Designing a minibinder against an Acidianus TRASH domain-containing protein

The target is a TRASH domain-containing protein from Acidianus.

Target sequence: MNKETNEIRLSEIEYKILQILKTDARTPASQIAKQLGISRVTVSRAIESLKNKGIKFSVNFVEKDLVGIITSDSCLSEECFKTITGDYVSLVRADSVEELEKSLENHNIKNIIIAHHLGKRIVKSALYCDYCGGKIESEPIIYKRGKKIYYTCCKACLDGLKRKIDFNIKNK

Starting binder sequence: GEEEEERERRARQRRLRRALRRVLRRFAREIRNGAVVEINLDDNGTFHVYFRRPNQPARFIFRVR

Modelled complex:
Amino acid sequence: MNKETNEIRLSEIEYKILQILKTDARTPASQIAKQLGISRVTVSRAIESLKNKGIKFSVNFVEKDLVGIITSDSCLSEECFKTITGDYVSLVRADSVEELEKSLENHNIKNIIIAHHLGKRIVKSALYCDYCGGKIESEPIIYKRGKKIYYTCCKACLDGLKRKIDFNIKNK
Amino acid sequence: GEEEEERERRARQRRLRRALRRVLRRFAREIRNGAVVEINLDDNGTFHVYFRRPNQPARFIFRVR
Repeated sequence: MNKETNEIRLSEIEYKILQILKTDARTPASQIAKQLGISRVTVSRAIESLKNKGIKFSVNFVEKDLVGIITSDSCLSEECFKTITGDYVSLVRADSVEELEKSLENHNIKNIIIAHHLGKRIVKSALYCDYCGGKIESEPIIYKRGKKIYYTCCKACLDGLKRKIDFNIKNK
Repeated sequence: GEEEEERERRARQRRLRRALRRVLRRFAREIRNGAVVEINLDDNGTFHVYFRRPNQPARFIFRVR
């Protein structure tokens, strides 16, 4: 691989696997192997090679429905493009214009386009505390015990949940 | 110098903030319904605000100096 370029060089097998994974990144190696007529081991090695080359596979969901398309002297987000004139165009996603405003601080802004994302939008479902039963308004505290996962709204609830679980184990 | 550049940068940020607040107050519902707002900085440091509903031409609405 030529280390001084912005190119990622792929083998024929890597390229074919990439095309399948672009459609669904969770496609199992066994299914890819069947589609391409190659071994599962070959597929697994190629996927690891793709990851080592910096290619990441993820699921894209839109949670924020405002988009700022922003021309500036620097990147404002990971979705950033350098124009032929040397400016940067960034996509900034937000729930409100005020959130968008905060993203623009300390940057020299030439242009902003504010629009609504068209398409399906994922919204957070409500989470409830496993100790007090209240709606979790902020980041939950995650507690894993064996195969079970619990959510609490605060440390006090976490401590109470741990004591409740420990008491139930001793009395069963 | 650097002091004068910093004052100009802060003044530009204040103008941008005013433009964004007016957009929020006036167009937030219409943006959710598919309208687009464009804010452009000219060479004189003035922000120009344009608004477009779907299938209509863009219109100039206001500027902030």

All structures and changes in binding described here are computed predictions, not laboratory measurements.

The first design makes two replacements in the binder's first helix, Gln13Tyr and Arg17Lys. Gln13 only grazes target Leu104, Glu105 and Asn106, while Arg17 forms salt bridges with target Glu101 and Glu105. Should both be made, recognition of the target is predicted to continue essentially unaltered. Tyr13 hydrogen bonds to the backbone of target Glu101 and lies against Leu104 and Glu105, while Lys17 touches Glu101 without a salt bridge. Gains and losses may cancel, and the starting binder remains the current lead.

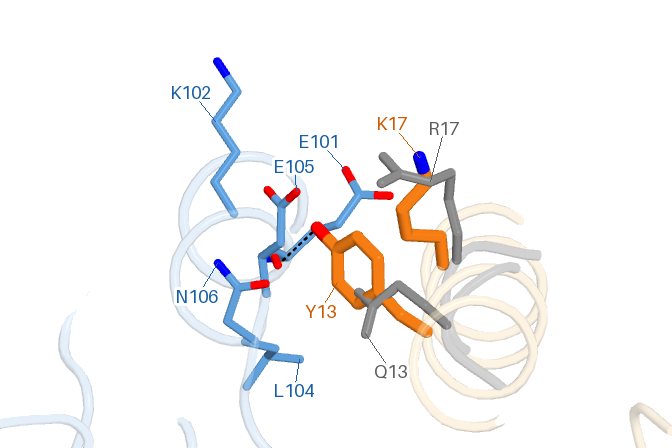
Gln13Tyr and Arg17Lys near target Glu101, Leu104 and Glu105, with old side chains gray, new ones orange and target residues blue. Throughout, dashed lines are the polar contacts of just the one model drawn; only those that persist from model to model count as bonds in the text.

Arg32Glu reverses the charge of a helix residue that just brushes target His116. With this replacement, predicted binding holds steady. Glu32 rests against that histidine, but the position seems indifferent to the sign of its charge. The lead stays.

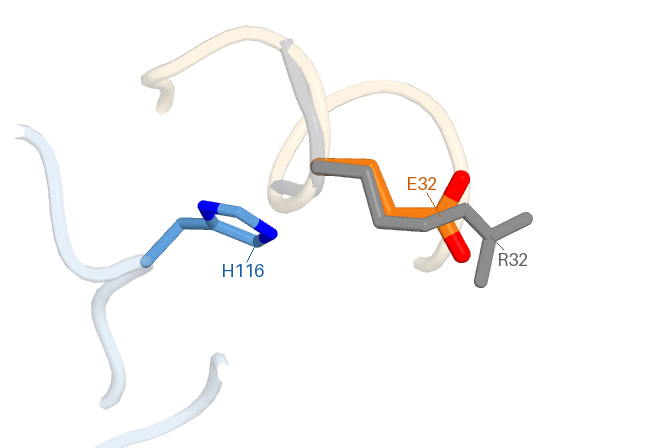
Arg32Glu beside target His116.

Ile39Thr lies in the binder's first strand, where Ile39 makes a backbone hydrogen bond with target Ile112. Predicted binding after this replacement is far worse than that of the current lead, and it is dropped. The binder can no longer be placed reliably on the target. Threonine could offer the same backbone bond, so the likely problem is its smaller, polar side chain beside the target's hydrophobic strand.

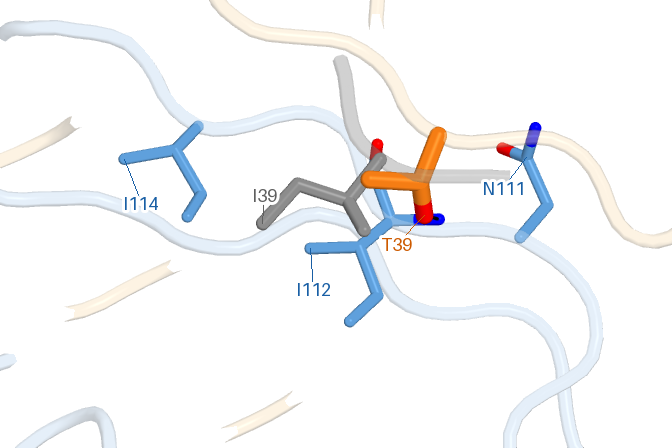
Ile39Thr with target Asn111, Ile112 and Ile114.

Further along the strand, Leu41Gly removes a side chain from a residue that leans on target Lys110 and bonds to its backbone. Computationally, this binder binds comparably to the current lead, which is retained. Gly41 keeps the backbone bond, and binder Arg12 and Leu16 pick up contacts with target Ile109. The leucine side chain appears dispensable.

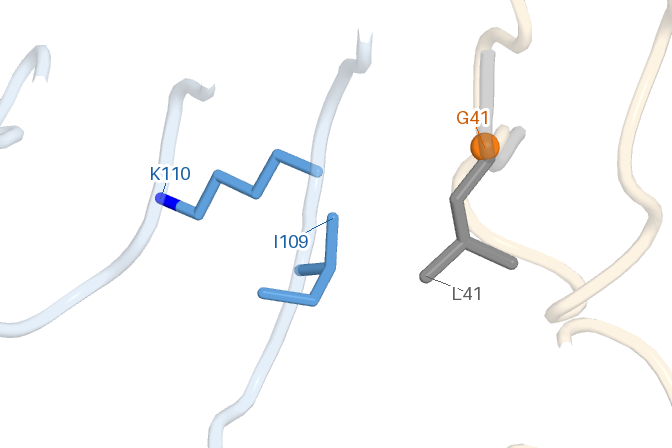
Leu41Gly with target Ile109 and Lys110.

Glu38Asn shortens a strand residue that hydrogen bonds to target Asn111 and touches both it and Ile113. Should it be made, modelled recognition stays about the same, so the lead is unchanged. Asn38 preserves the hydrogen bond and the Ile113 contact, suggesting that a neutral polar group can do the carboxylate's job.

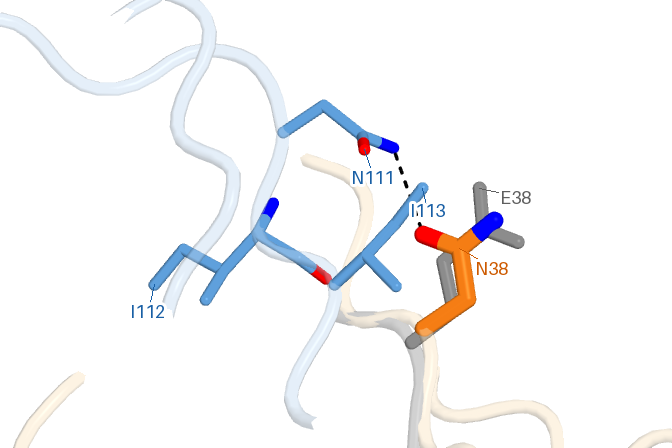
Glu38Asn with target Asn111, Ile112 and Ile113.

The next design combines Gln13Glu, Leu20Tyr, Val23Phe and Val36Trp. In the helix, Leu20 sits against target Val97 and Glu101, Gln13 skims Leu104 through Asn106, and Val23 skims Ile114. Strand residue Val36 lightly touches target Ile113 through Ala115. With these replacements, predicted binding weakens drastically, and they are discarded. No dependable complex emerges. The aromatic rings may crowd the interface, and Glu13 may repel the target's glutamates, but these effects cannot be separated.

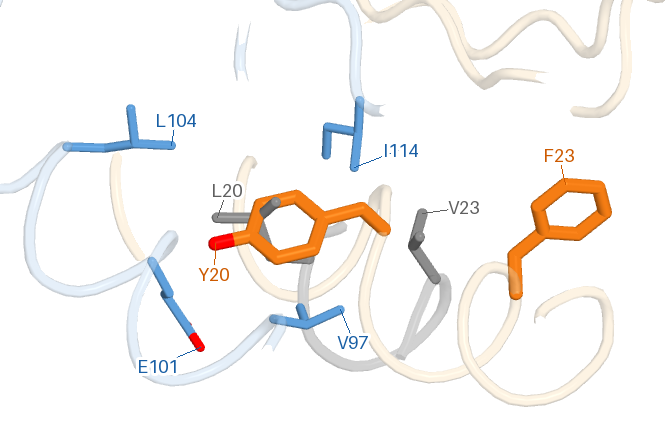
Leu20Tyr and Val23Phe with target Val97, Glu101, Leu104 and Ile114.

Arg17Lys is now paired with Ile31Asp. Arg17 makes the salt bridges to target Glu101 and Glu105, and helix residue Ile31 covers target Ala115. Predicted binding is worse than that of the current lead, which stands. Lys17 again lacks the bridges, and Asp31 leaves Ala115, merely grazing target His116. Putting a charge at a hydrophobic contact is a plausible cause, although Lys17 is also without the Tyr13 that accompanied it before.

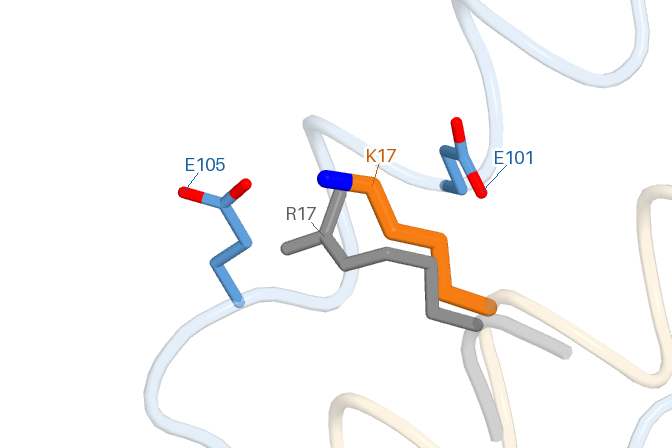
Arg17Lys with target Glu101 and Glu105.

Val23Ile, Leu24Ile, Ile31Gln and Leu41Glu come together. The original residues respectively brush target Ile114, touch Val97, cover Ala115 and pair with Lys110. Computationally, this binder compares very unfavorably with the current lead and is set aside. Its position on the target is uncertain. A polar residue at binder position 31 is again a suspect, but any of the replacements could contribute.

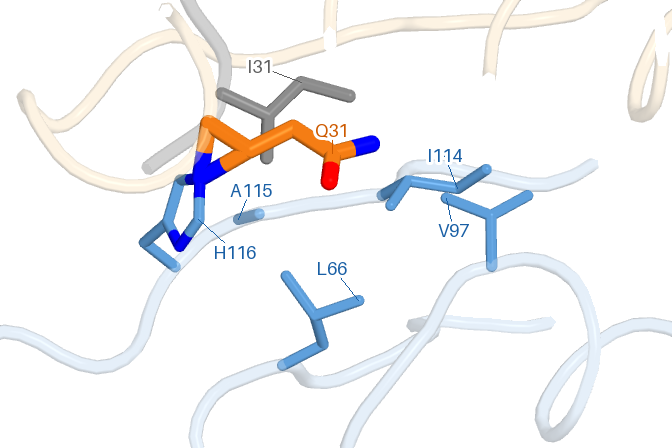
Ile31Gln with target Leu66, Val97, Ile114, Ala115 and His116.

Another design carries Ile31Trp, Arg32Tyr, Ile39Asp and Leu41Ile. The old helix residues meet target Ala115 and, faintly, His116, while the strand residues bond to the backbone of target Ile112 and Lys110. Should these replacements be made, recognition is expected to deteriorate severely, so none is kept. No trustworthy arrangement is found. Given the result with threonine at binder position 39, aspartate there might suffice to explain this, though the bulky Trp31 could also interfere.

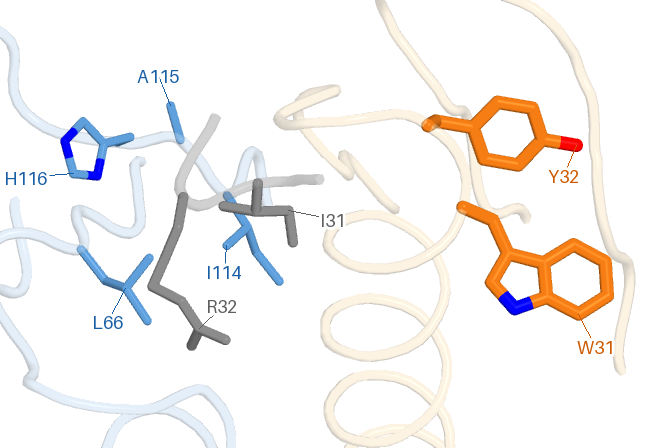
Ile31Trp and Arg32Tyr, laid onto the earlier design's pose, with target Leu66, Ile114, Ala115 and His116.

Ala35Gln enlarges a residue in the loop between the binder's helix and first strand, where alanine lightly touches target Ile114 and Ala115. With it, predicted binding weakens, and the lead stays. Gln35 only brushes Ile114, and binder Ile31 loses its contact with target Ala115, which binder Val36 now touches. A larger side chain may disturb how this turn seats the end of the helix.

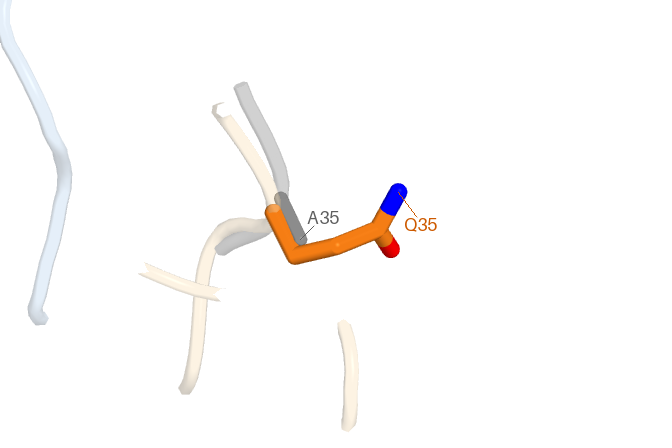
Ala35Gln, with no target residue close enough to be drawn.

Next come Leu24Trp, Val37Ile, Glu38Met and Leu41Asp. Leu24 touches target Val97, Glu38 hydrogen bonds to target Asn111, and Val37 and Leu41 pair with the backbone of target Ile114 and Lys110. Predicted binding is poorer than that of the current lead, which is kept. The backbone bonds survive and Trp24 additionally reaches target Leu66, but binder Leu20 loses target Val97, and Met38 cannot maintain the bond to Asn111. The lost contacts may outweigh the tryptophan's extra reach.

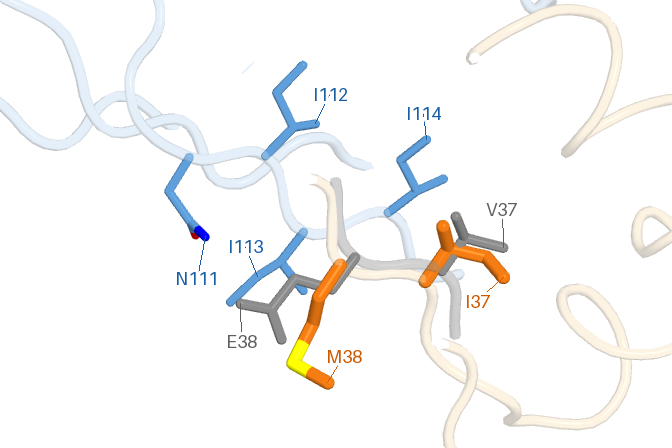
Glu38Met and Val37Ile with target Asn111, Ile112, Ile113 and Ile114.

Gln13Tyr and Arg17Lys return, joined by Arg15Met and Val36Thr. Gln13 grazes target Leu104 through Asn106, Arg17 bridges to target Glu101 and Glu105, Arg15 has no lasting contact, and Val36 skims target Ile113 through Ala115. Computationally, this binder compares favorably with the current lead and takes its place, carrying all four replacements forward. Tyr13 again bonds to the backbone of target Glu101, with Lys17 and now binder Arg21 against that glutamate. Thr36 settles on target Ala115, while Met15 stays clear of the target. Since Tyr13 and Lys17 by themselves changed little, Met15 or Thr36 presumably contributes, perhaps in concert with them.

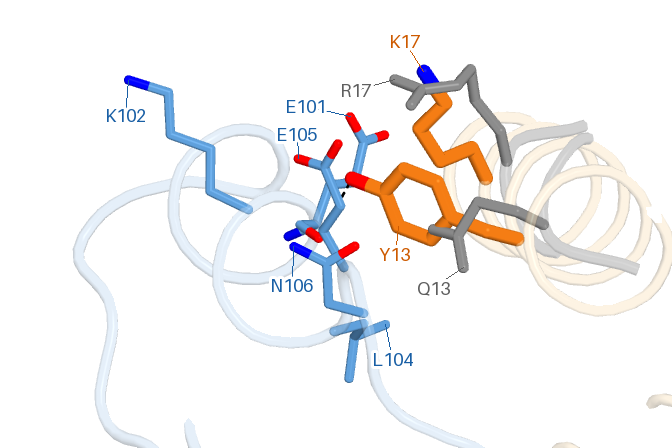
Gln13Tyr and Arg17Lys with target Glu101, Lys102, Leu104, Glu105 and Asn106.

On this background, Ile31Val trims the residue covering target Ala115, and Phe47Trp enlarges a second-strand residue that scarcely reaches target Ile109. Should both be made, recognition is predicted to improve, and this design becomes the current lead. Val31 retains the Ala115 contact, and Trp47 lies against Ile109. The larger ring plausibly covers more hydrophobic surface, though neither replacement is tested alone.

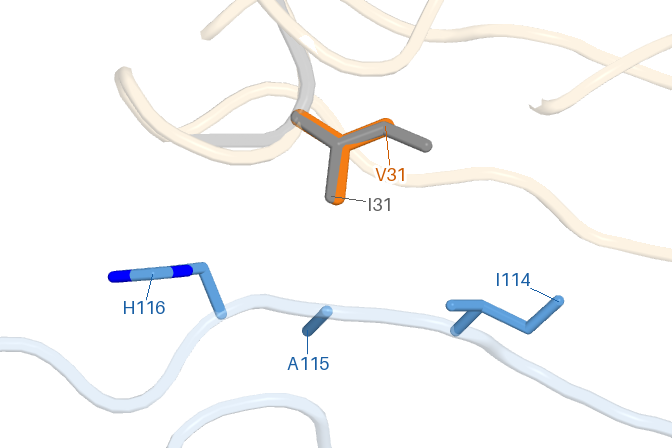
Ile31Val with target Ile114, Ala115 and His116.

The following design makes Tyr13Arg, Lys17Arg, Thr36Ser and Leu41Tyr. Tyr13 bonds to the backbone of target Glu101 and lies over Leu104 and Glu105. Lys17, Thr36 and Leu41 touch target Glu101, Ala115 and Lys110 respectively. With these replacements, modelled binding weakens, and they are not adopted. Arg17 regains a salt bridge to Glu101, and Ser36 and Tyr41 keep their predecessors' contacts. However, Arg13 only brushes target Asn106, while binder Leu16 and Leu20 lose target Leu104 and Ile114. The salt bridge apparently cannot make up for a less snug helix.

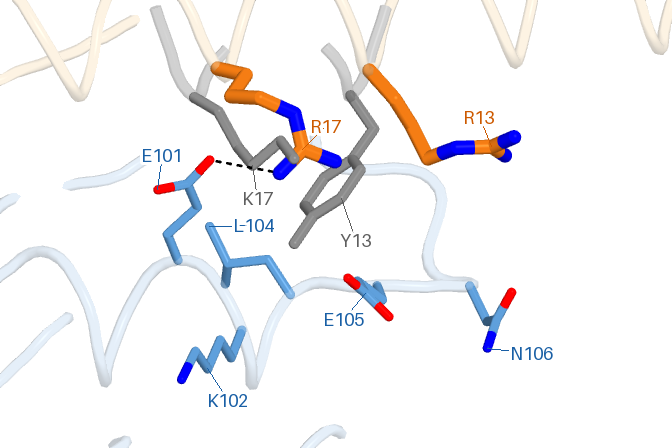
Tyr13Arg and Lys17Arg with target Glu101, Lys102, Leu104, Glu105 and Asn106.

Arg12His, Leu16Met, Ala35Ile and Glu38Gln are tried together. Arg12 and Glu38 hydrogen bond to target Asn108 and Asn111 respectively, Leu16 nestles among target Leu104, Ile109 and Ile112, and Ala35 grazes target Ile114 and Ala115. Predicted binding is much worse than that of the current lead, which remains. Without a credible complex, the cause is unclear, although enlarging binder position 35 was unfavorable before.

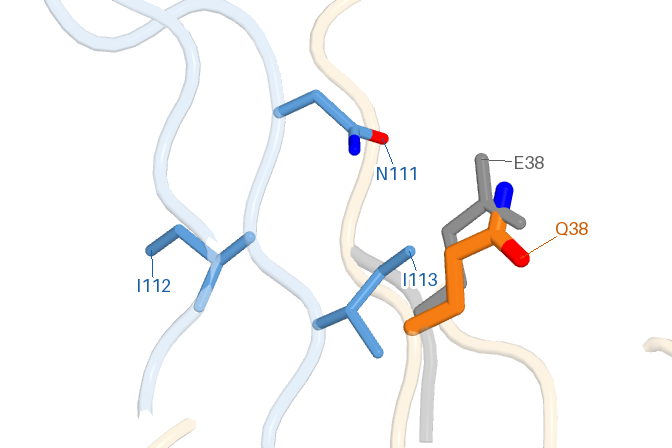
Glu38Gln with target Asn111, Ile112 and Ile113.

Val31Ala and Ala35Glu alter the end of the helix and the adjoining loop, where Val31 covers target Ala115 and Ala35 skims Ile114 and Ala115. Computationally, this binder fares far worse than the current lead and is dropped. Ala31 just grazes target His116, Glu35 makes no stable contact, and binder Leu20 shifts from target Ile114 toward Val97 and Glu101. Alanine may be too short to hold the helix in place, and glutamate may unsettle the turn.

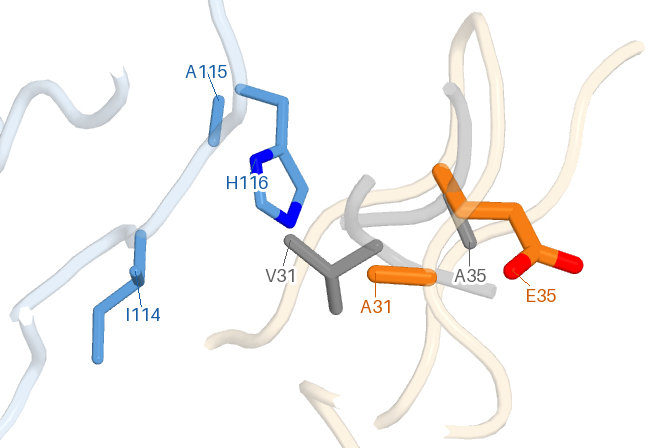
Val31Ala and Ala35Glu with target Ile114, Ala115 and His116.

Another design introduces Arg9Asp, Leu24Trp, Val37Leu and Glu38Tyr. Arg9 and Glu38 hydrogen bond to target Asn106 and Asn111 respectively, Leu24 touches target Val97 and Ile114, and Val37 pairs with Ile114. Should these replacements be made, predicted recognition deteriorates sharply, so the lead stays. Leu37 preserves its pairing, but Asp9 and Tyr38 give up those hydrogen bonds, and binder Arg12 loses its bond to target Asn108. Trp24 trades target Ile114 for Leu66. The damage probably comes from several of these losses.

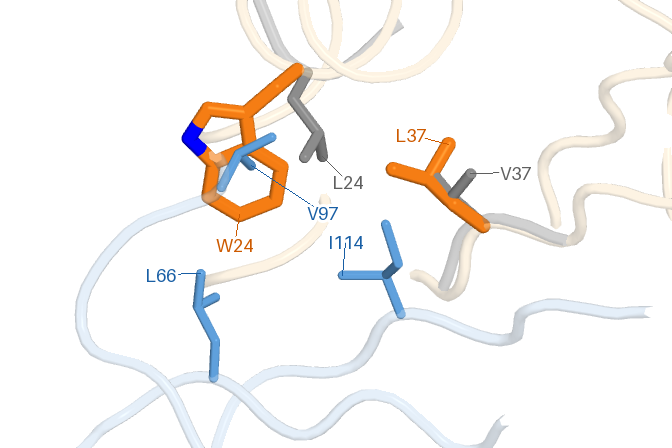
Val37Leu and Leu24Trp with target Leu66, Val97 and Ile114.

Leu20Ile changes the branching of a helix residue that rests on target Ile114. With it, predicted binding improves, making this design the current lead. Ile20 touches the same isoleucine, while binder Thr36 and Val37 lose side-chain contact with target Ala115 and Ile114. The gain belongs to this single replacement, but the contacts do not explain it.

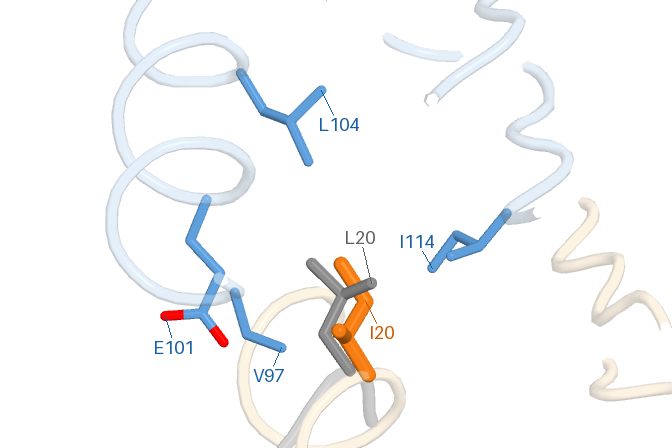
Leu20Ile with target Val97, Glu101, Leu104 and Ile114.

Leu16Met, Lys17Glu, Leu24Phe and Leu41Phe are then combined. Leu16 touches target Leu104 and Ile109, Lys17 touches Glu101, Leu24 touches Val97 and Ile114, and Leu41 pairs with Lys110. Predicted binding is far below that of the current lead, and the replacements are discarded. The phenylalanines keep the old contacts, but Met16 trades target Ile109 for Ile112, which binder Ile39 no longer lies against. Glu17 puts a negative charge next to target Glu101, making repulsion a likely contributor.

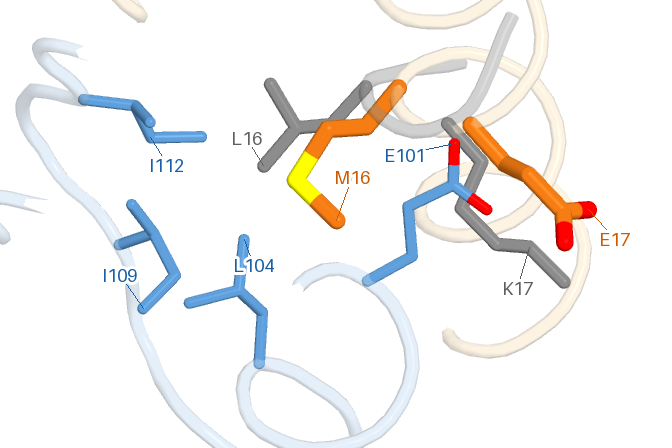
Leu16Met and Lys17Glu with target Glu101, Leu104, Ile109 and Ile112.

The best design overall carries Gln13Tyr, Arg15Met, Arg17Lys, Leu20Ile, Ile31Val, Val36Thr and Phe47Trp. It is predicted to bind far better than the starting binder, and its interface is modelled with confidence.

Final binder sequence: GEEEEERERRARYRMLKRAIRRVLRRFAREVRNGATVEINLDDNGTWHVYFRRPNQPARFIFRVR

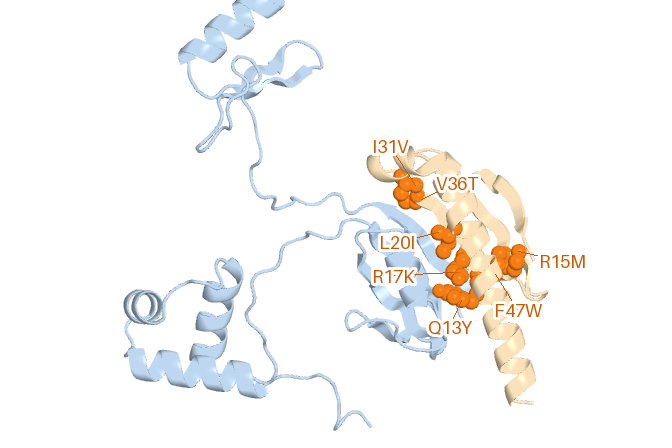
The final complex, with the target pale blue, the binder pale orange and side chains that differ from the start as orange spheres.

The predictions favor a binder that pairs a strand with the target's strand and lays a helix alongside. Binder positions 37, 39 and 41 supply backbone hydrogen bonds to target Ile114, Ile112 and Lys110. Position 39 appears to need a hydrophobic side chain such as isoleucine, whereas 41 can do without one. At 38, glutamate or asparagine maintains the hydrogen bond to target Asn111.

The target's hydrophobic surface is best matched by moderate aliphatic residues on the binder's helix: Leu16 against target Leu104 and Ile109, Ile20 and Leu24 against Ile114, and Val31 against Ala115. The favored design adds Trp47 over target Ile109 and Tyr13 over Leu104, and meets target Glu101 with the positive Lys17 and Arg21.

The predictions argue most directly against a polar residue at binder position 39 and against enlarging Ala35. With less certainty, since these replacements came in groups, they also disfavor acidic residues facing target Glu101, aromatic rings at binder positions 20 and 24, and a polar, very small or very bulky side chain at 31.